# Mutations of a minibinder against a positive regulator of CheA activity

The starting design is a 63-residue minibinder that rests its second and fourth helices on the strands and loops of its target, a positive regulator of CheA protein activity from Myxococcota (possibly one domain of that protein). All structures and binding effects here come from computation, not measurement.

Target: MSVLHVLFRVGDAEYAIAADEVLQMESYDGATPVPNAAAHVAGIVQVRGRVVPVVDLRVRFNAPVRERTIDTRVVVAQRGERAVALLVDAAREVARLAPEQLKPPPPMVAAQSAGFVRAIAQVAGRMVMLIDLDRVVGEERLDGE

Starting design: NYFRFSNGEKISLEEFVKRYPDFFERVAKVEGGNSVDEFKELLKKDPKLAKQVYNLFEFIHLQ

In silico complex, binder last:
Amino acid sequence: MSVLHVLFRVGDAEYAIAADEVLQMESYDGATPVPNAAAHVAGIVQVRGRVVPVVDLRVRFNAPVRERTIDTRVVVAQRGERAVALLVDAAREVARLAPEQLKPPPPMVAAQSAGFVRAIAQVAGRMVMLIDLDRVVGEERLDGE
Amino acid sequence: NYFRFSNGEKISLEEFVKRYPDFFERVAKVEGGNSVDEFKELLKKDPKLAKQVYNLFEFIHLQ
């Protein structure tokens, strides 16, 4: 069964995330900086009444960091109770990907994406890299309170 | 009550706010413009929100 995906661009590379993992997409208007954040964390924003981190995927994937354009987007992704806003260069296309279209990422892709790519696929003759959202948002819960 | 980060460290809400006041100030402002003290009281009453704030801290600082 094919699954609908949101396609987005970071630098010259194209990525995908399952549409049911996306809460919303917005133009990027900046984030509130937080002291001592990791380099790839642009800051925090409020989305639907909660505060989420903004991850600059250009920084995370060692792609060029270019000035914001009309195409710059924040793809707000959620897995379980964790959510992040993914800052990307563009996000305008959707595609359906069947499981048989997915191949393991080549070693070079796996290394360069810091393990955030779980598969690759061909979409209209283009290589698209499927994001492993669990690794992006983290799986750990805090114990107790 | 205590929270456990993925690195195994445990911390109470009171100690967490004391240790990272600038983080809490920023989150309190974005959440609703609360003072740190008001936000701390809100977190005491809402364990789900507190967990989200701990998860947020871990994500942005501990990778």
């Amino acid at each position: 069964m094919s699954v609908l995906h949101v396609l987005f661009r970071v630098g010259d590379a194209e990525y995908a995330i399952a549409a049911d993992e996306v809460l919303q997409m917005e133009s990027y208007d900046g984030a509130t900086p937080v002291p001592n954040a990791a380099a790839h964390v642009a800051g925090i924003v409020q989305v639907r009444g909660r505060v989420v981190p903004v991850v600059d995927l250009r920084v995370r994937f060692n792609a060029p960091v270019r000035e914001r354009t009309i195409d710059t987007r924040v793809v707000v992704a959620q897995r379980g109770e964790r959510a992040v806003a993914l800052l990307v260069d563009a996000a305008r296309e959707v595609a359906r990907l069947a499981p048989e279209q997915l191949k393991p990422p080549p070693p070079m892709v796996a290394a360069q994406s810091a393990g955030f790519v779980r598969a690759i696929a061909q979409v209209a003759g283009r290589m698209v890299m499927l994001i492993d959202l669990d690794r992006v948002v983290g799986e750990e819960r805090l114990d107790g309170e | 009550n205590y929270f456990r980060f993925s690195n195994g460290e445990k911390i109470s809400l009171e100690e967490f706010v004391k240790r990272y006041p600038d983080f809490f100030e920023r989150v309190a402002k974005v959440e609703g413009g609360n003072s740190v003290d008001e936000f701390k009281e809100l977190l005491k009453k809402d364990p789900k929100l507190a967990k989200q704030v701990y998860n947020l801290f871990e994500f942005i600082h501990l990778q």

From helix 2, binder Val30 lies against target Ile44, Gln46 and Val51. From helix 4, binder Leu56, Phe59 and Ile60 cover a nonpolar surface that includes target Val34, Val41, Pro53 and Val84, while binder Lys51 forms a salt bridge with target Glu81. Each design is made from and compared with the working design, the best so far. All mutations are in the binder.

## Phe59Pro

The binder bearing Phe59Pro is predicted to underperform the working design. The phenylalanine, in helix 4, covers target Pro53, Val55, Val84 and Val137, whereas the proline design has no reliable placement. Proline lacks a backbone NH and probably disrupts the helix.

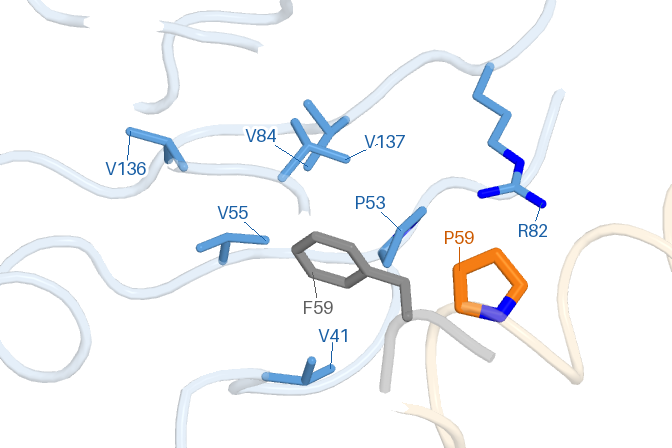
Phe59Pro near target Pro53, Val84 and Val137, with the old side chain gray, the new one orange and target residues blue. Throughout, dashed lines are the polar contacts of just the one model drawn; some don't hold up in repeat predictions, and the text doesn't count them.

## Arg4Lys

Arg4Lys, in strand 1, is predicted to be affinity-neutral. The arginine lies against target Asp143, while lysine keeps the charge but finds no lasting partner. This contact appears dispensable.

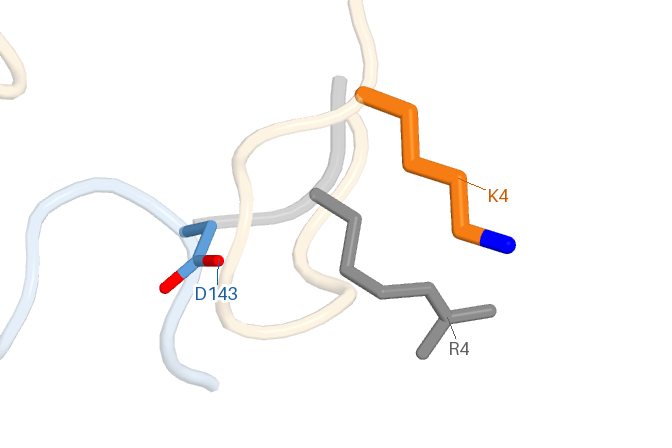
Arg4Lys with target Asp143.

## Tyr2Ser

Tyr2Ser leaves the binder's modelled hold as it was. This loop residue loses its backbone hydrogen bond to target Glu145. A bond between chain ends, which are often mobile, probably contributes little.

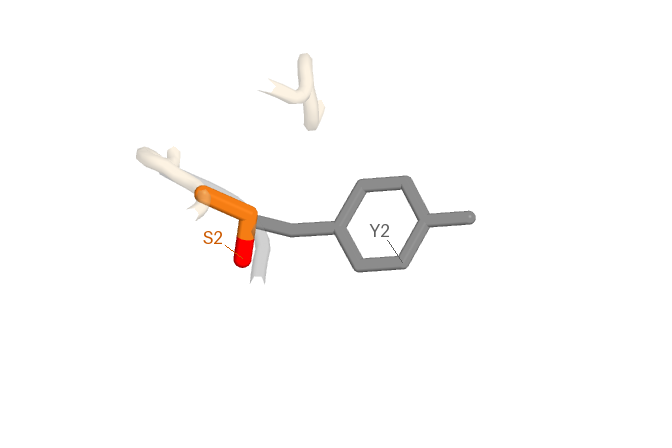
Tyr2Ser, with the old binder laid onto the new pose and no target residue close enough to draw.

## Ile60Leu

The Ile60Leu design is predicted to engage the target less strongly than the working design. The isoleucine, in helix 4, touches target Val34 and Val41 and makes a backbone hydrogen bond with target Ala38. With leucine, no dependable pose emerges. The two are isomers, so the position of the side-chain branch probably matters.

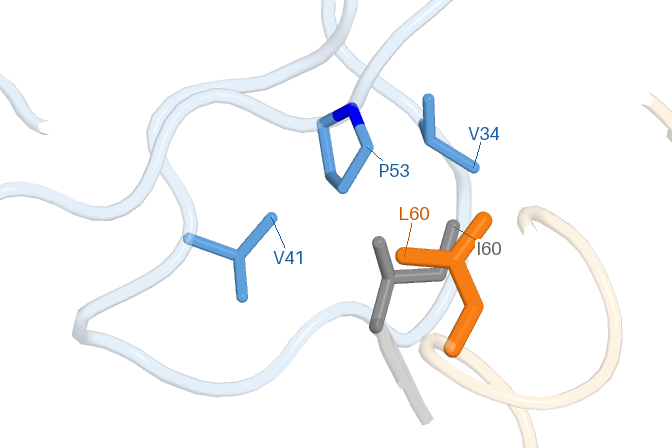
Ile60Leu near target Val34, Val41 and Pro53.

## Phe59Ile

The expected effect of Phe59Ile on affinity is strongly beneficial. Isoleucine keeps target Pro53, Val84 and Val137, and exchanges target Val55 for Arg82. The pose shifts: binder Glu58 gains a salt bridge with target Arg82, and binder His61 moves its hydrogen bond from the backbone of target Pro35 to that of Asn36. A smaller nonpolar side chain may let helix 4 seat better. This becomes the working design.

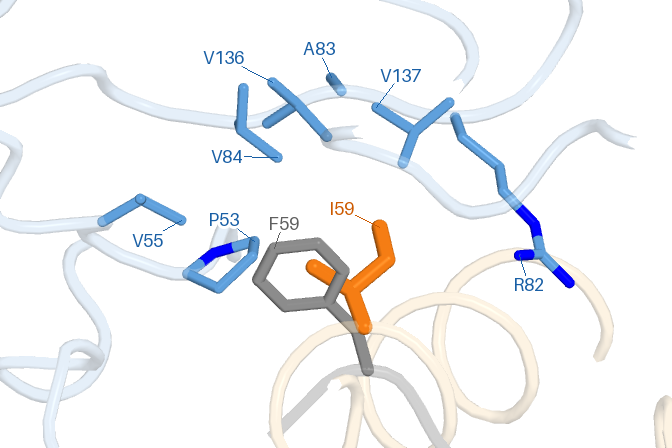
Phe59Ile among target Pro53, Arg82, Val84 and Val137.

## His61Asn

With His61Asn, the binder is predicted to fall far behind the working design. The histidine, at the end of helix 4, hydrogen-bonds to the backbone of target Asn36, which asparagine only grazes. The shorter side chain may fit this loop poorly despite being polar.

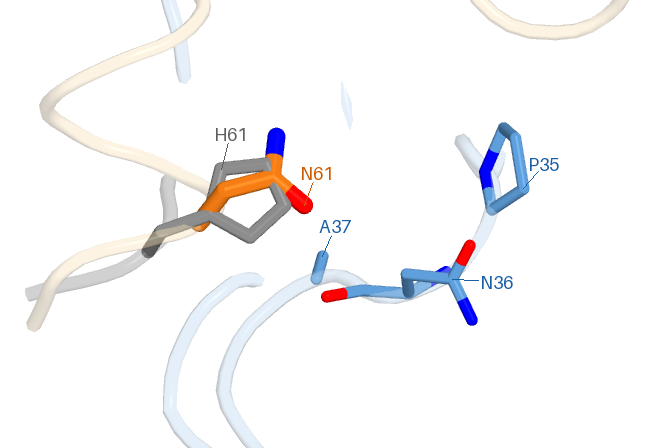
His61Asn beside target Pro35, Asn36 and Ala37.

## Arg26Ile

Arg26Ile, in helix 2, is computed to be neutral for affinity. Arginine hydrogen-bonds to the backbone of target Pro33 and touches target Val34. Isoleucine gives up the bond but meets target Val34, Pro35 and Ile44, so nonpolar contact plausibly compensates. The working design keeps arginine.

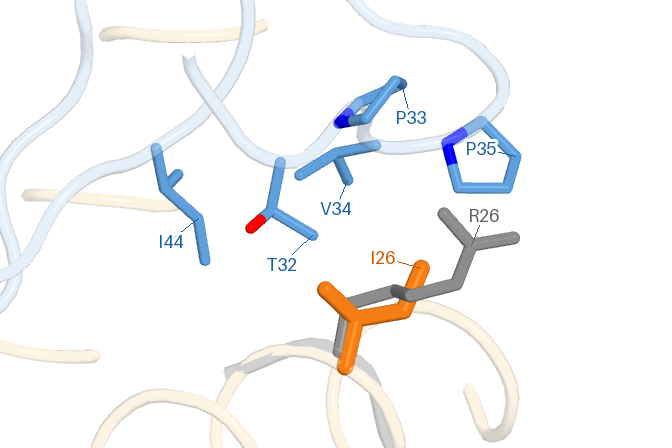
Arg26Ile near target Pro33, Val34, Pro35 and Ile44.

## Leu62Phe

Leu62Phe leaves the predicted hold much looser. Leucine, in the loop after helix 4, rests on target Val137, whereas phenylalanine makes no persistent contact. Hydrophobicity alone seems insufficient, and the rigid ring may be the wrong shape.

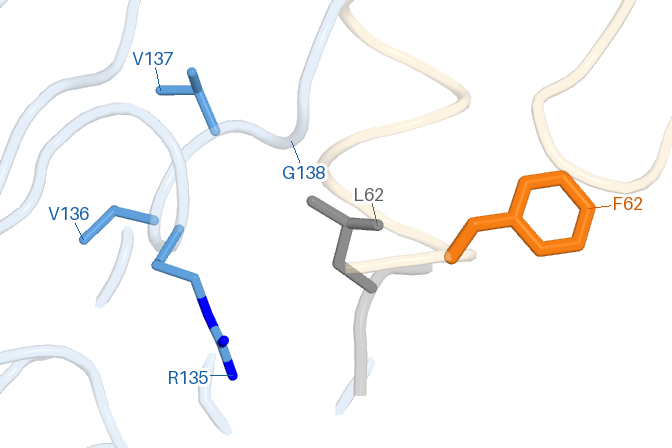
Leu62Phe near target Val136, Val137 and Gly138.

## Leu62Lys

The Leu62Lys design binds less strongly in the model than the working design. Lysine leaves target Val137 for Gly138, and binder His61 loses its bond to target Asn36. A flexible, charged chain is probably a poor substitute for leucine against valine.

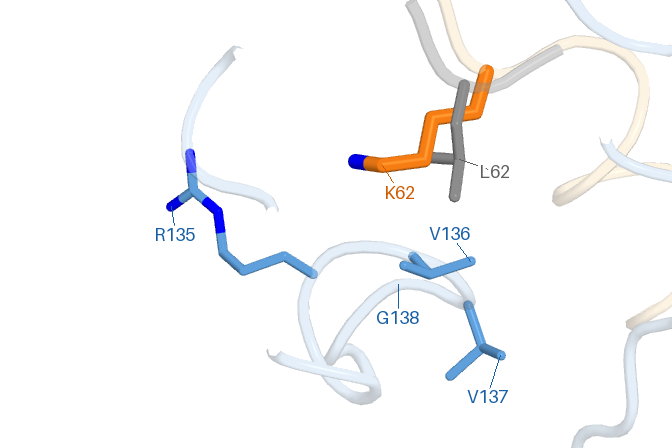
Leu62Lys near target Arg135, Val137 and Gly138.

## Leu62Ile and Gln63Leu

The expected effect of Leu62Ile with Gln63Leu is strongly detrimental. Binder position 62 again loses target Val137. The terminal residue loses its backbone hydrogen bond to target Arg60 and only brushes the surface. Either mutation could be responsible.

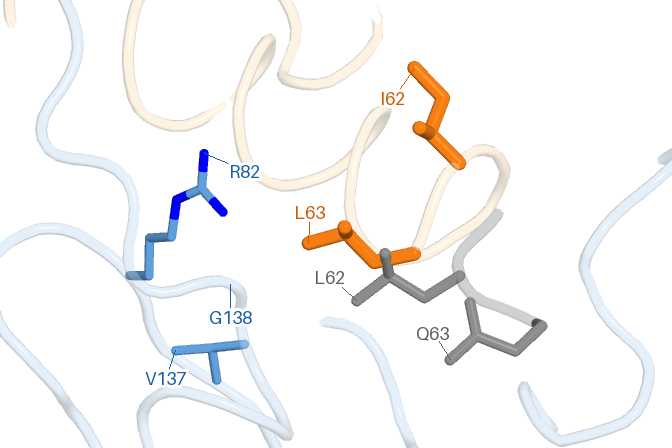
Leu62Ile and Gln63Leu near target Arg82, Val137 and Gly138, with the old binder laid onto the new pose.

## Val30Ala

The binder bearing Val30Ala is predicted to perform far below the working design. Valine, in helix 2, sits among target Thr32, Ile44, Gln46 and Val51, and alanine reaches only Val51. Binder Glu31 also loses its backbone hydrogen bond to target Gln46. Alanine likely leaves the site underfilled.

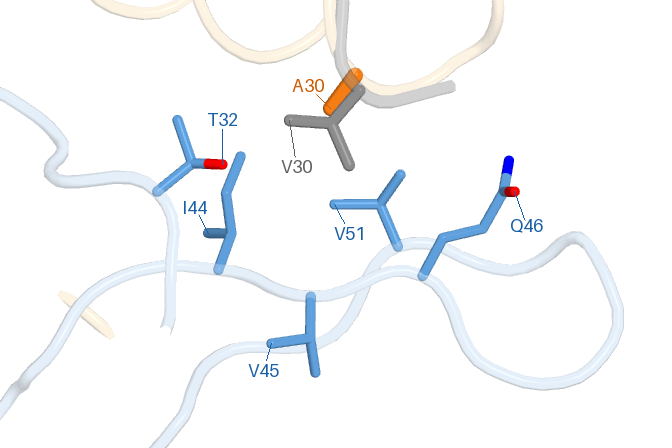
Val30Ala among target Thr32, Ile44, Gln46 and Val51.

## Asp22Asn and Gln63Arg

Together, Asp22Asn and Gln63Arg are predicted to reduce affinity. Binder position 22, in helix 2, still only skims target Pro35, and position 63 keeps its backbone bond to target Arg60. The contacts do not explain the loss, though added positive charge near target arginines might.

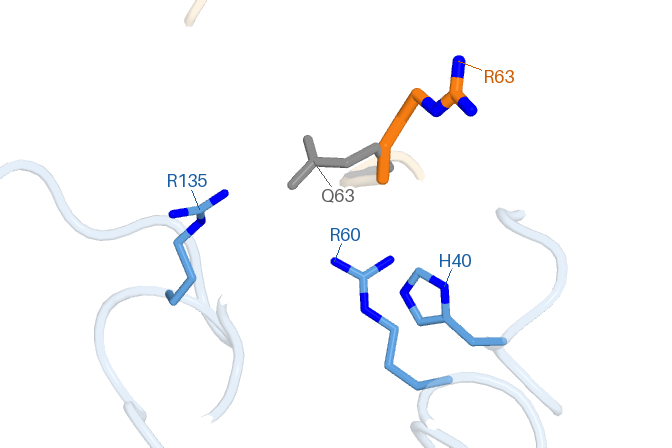
Gln63Arg near target His40, Arg60 and Arg135.

## Val30Ile

Val30Ile greatly loosens the modelled hold. Isoleucine keeps target Thr32, Ile44 and Gln46 but loses Val51, and the backbone bond from binder Glu31 to target Gln46 disappears again. With both smaller and larger side chains disfavored, the site appears closely matched to valine.

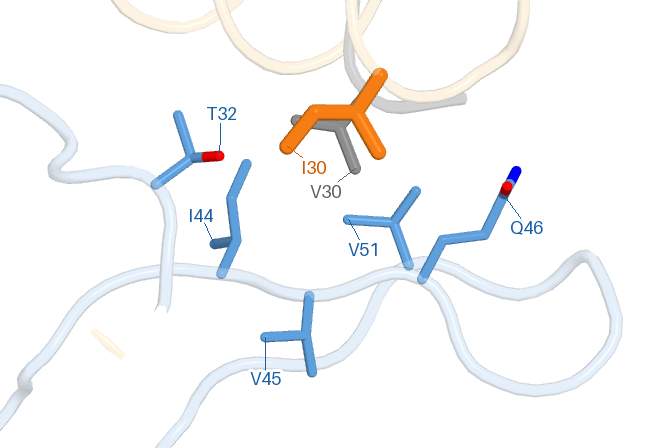
Val30Ile among target Thr32, Ile44, Gln46 and Val51.

## Ile60Phe and Gln63Trp

The design with Ile60Phe and Gln63Trp is expected to engage the target far less strongly. It has no trustworthy pose to replace the contacts of binder Ile60 with target Val34 and Val41, or of binder Gln63 with target Arg60. Crowding by a large ring is plausible, but neither mutation is isolated.

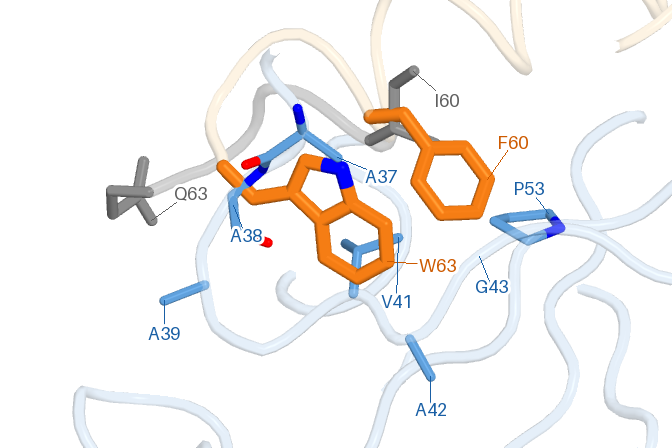
Ile60Phe and Gln63Trp near target Ala38, Val41 and Pro53, with the variant laid onto the earlier design's pose.

## Ser6Gln and His61Trp

The computed effect of Ser6Gln with His61Trp is strongly detrimental, and the binder's placement becomes uncertain. Beforehand, binder Ser6, in a loop, has no regular partner, while His61 bonds to target Asn36. That makes the bulky tryptophan the likelier cause, although glutamine cannot be excluded.

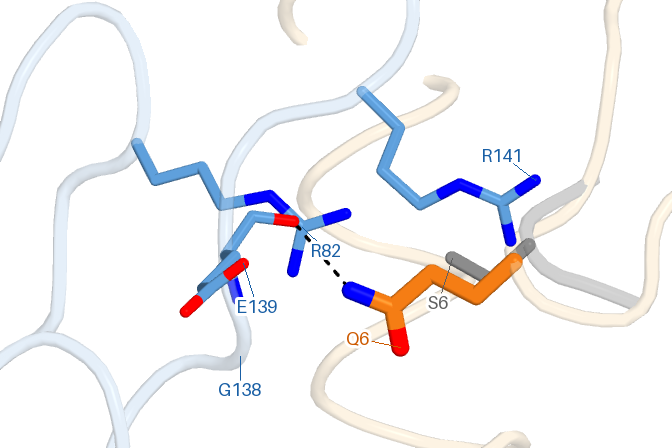
Ser6Gln near target Arg82, Glu139 and Arg141.

## Glu31Tyr and Asn55Leu

The binder bearing Glu31Tyr and Asn55Leu is predicted to outperform the working design. In helix 2, glutamate touches target Val51 and makes a backbone bond to target Gln46; tyrosine lies against target Arg50 and Val51 and hydrogen-bonds to the Val51 backbone. In helix 4, leucine gives up asparagine's hydrogen bond to target Arg82 but rests on both Glu81 and Arg82.

Both mutations may exploit the hydrocarbon stems of charged target side chains, though their contributions cannot be separated. Both enter the working design.

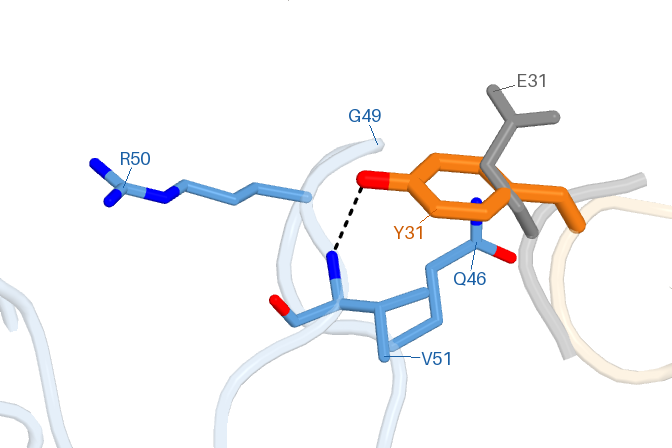
Glu31Tyr beside target Gln46, Arg50 and Val51.

## Gln52Tyr and Leu62Phe

Gln52Tyr with Leu62Phe is predicted to reduce affinity sharply. In helix 4, tyrosine trades glutamine's contact with target Arg50 for packing and a hydrogen bond at target Val51. Phenylalanine loses leucine's contact with target Val137 and its backbone bond to target His40. Leu62Phe alone is already very unfavorable in an earlier design, so the effect of tyrosine remains unknown.

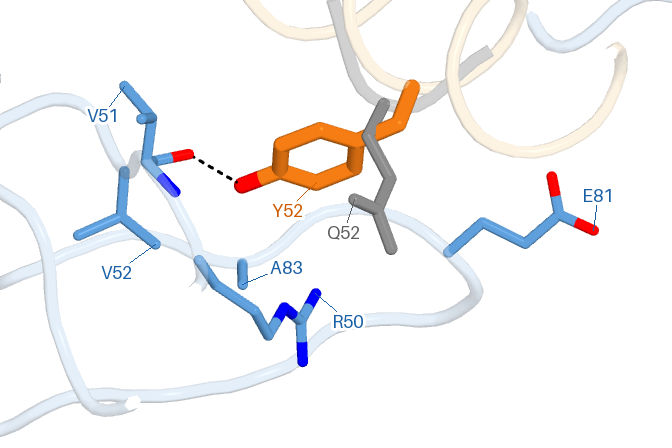
Gln52Tyr near target Arg50, Val51 and Glu81.

## Ser6Asp

Ser6Asp leaves the predicted hold tighter. In the working design, this loop serine now touches target Arg141, which aspartate only just reaches. Elsewhere, binder Arg26 gains target Pro35 and binder Val27 gains target Val51. The local contacts do not explain the gain, although attraction to the arginine may contribute. The mutation is carried forward.

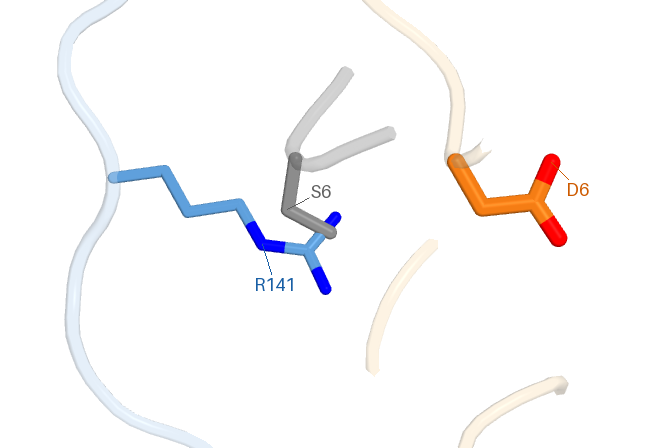
Ser6Asp near target Arg141, with the old binder laid onto the new pose.

## Ile60Val

The Ile60Val design is predicted to engage the target about as strongly as the working design. Valine exchanges target Val34 and Val41 for Ala37 and keeps the backbone bond with target Ala38. Like isoleucine, and unlike leucine, it branches at the beta carbon, which may explain the tolerance. Binder His61 loses its bond to target Asn36, so that bond alone may not account for the preference for histidine. The working design keeps isoleucine.

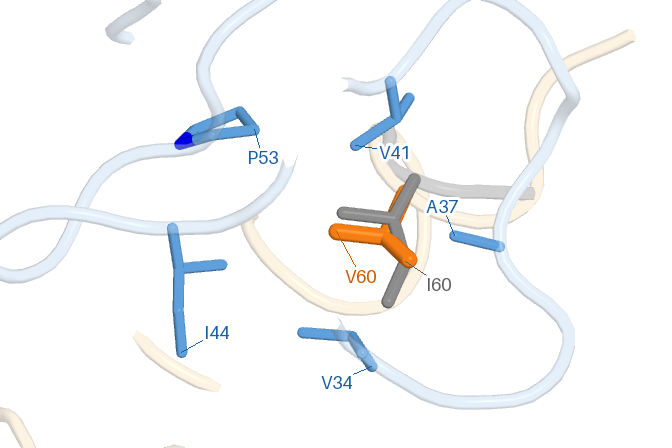
Ile60Val near target Val34, Ala37 and Val41.

## The resulting design

The best design carries Ser6Asp, Glu31Tyr, Asn55Leu and Phe59Ile. It is predicted to bind far better than the starting design, with a confidently modelled interface.

Final design: NYFRFDNGEKISLEEFVKRYPDFFERVAKVYGGNSVDEFKELLKKDPKLAKQVYLLFEIIHLQ

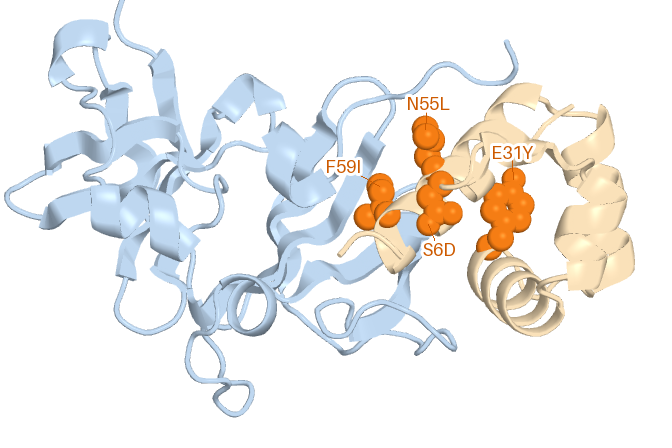
The final complex, with the target pale blue, the binder pale orange and side chains that differ from the start as orange spheres.

## What the target wants from a binder

The predictions favor closely fitted aliphatic side chains on helices 2 and 4 and the loop that follows. These are valine at binder position 30, against target Ile44 and Val51; isoleucine at 59, against target Pro53 and Val84; isoleucine or valine at 60, by the target loop around Ala38; and leucine at 62, against target Val137. Binder Leu56 also lies on this surface but is never varied.

Around that core, the predictions favor histidine at binder position 61, the pairing of Tyr31 and Leu55 against target Arg50, Glu81 and Arg82, and aspartate at 6 near target Arg141. Binder Lys10, Lys51 and Glu58 add salt bridges whose value is untested. Positions 2, 4 and 26 tolerate the substitutions tried.

The modelled results argue against resizing binder Val30, and against proline at 59, leucine at 60, asparagine at 61, and phenylalanine or lysine at 62. Large aromatic residues at 60, 61 and 63 are also suspect, although they appear only in paired mutations. On this surface, side-chain shape seems to matter more than added hydrophobic bulk.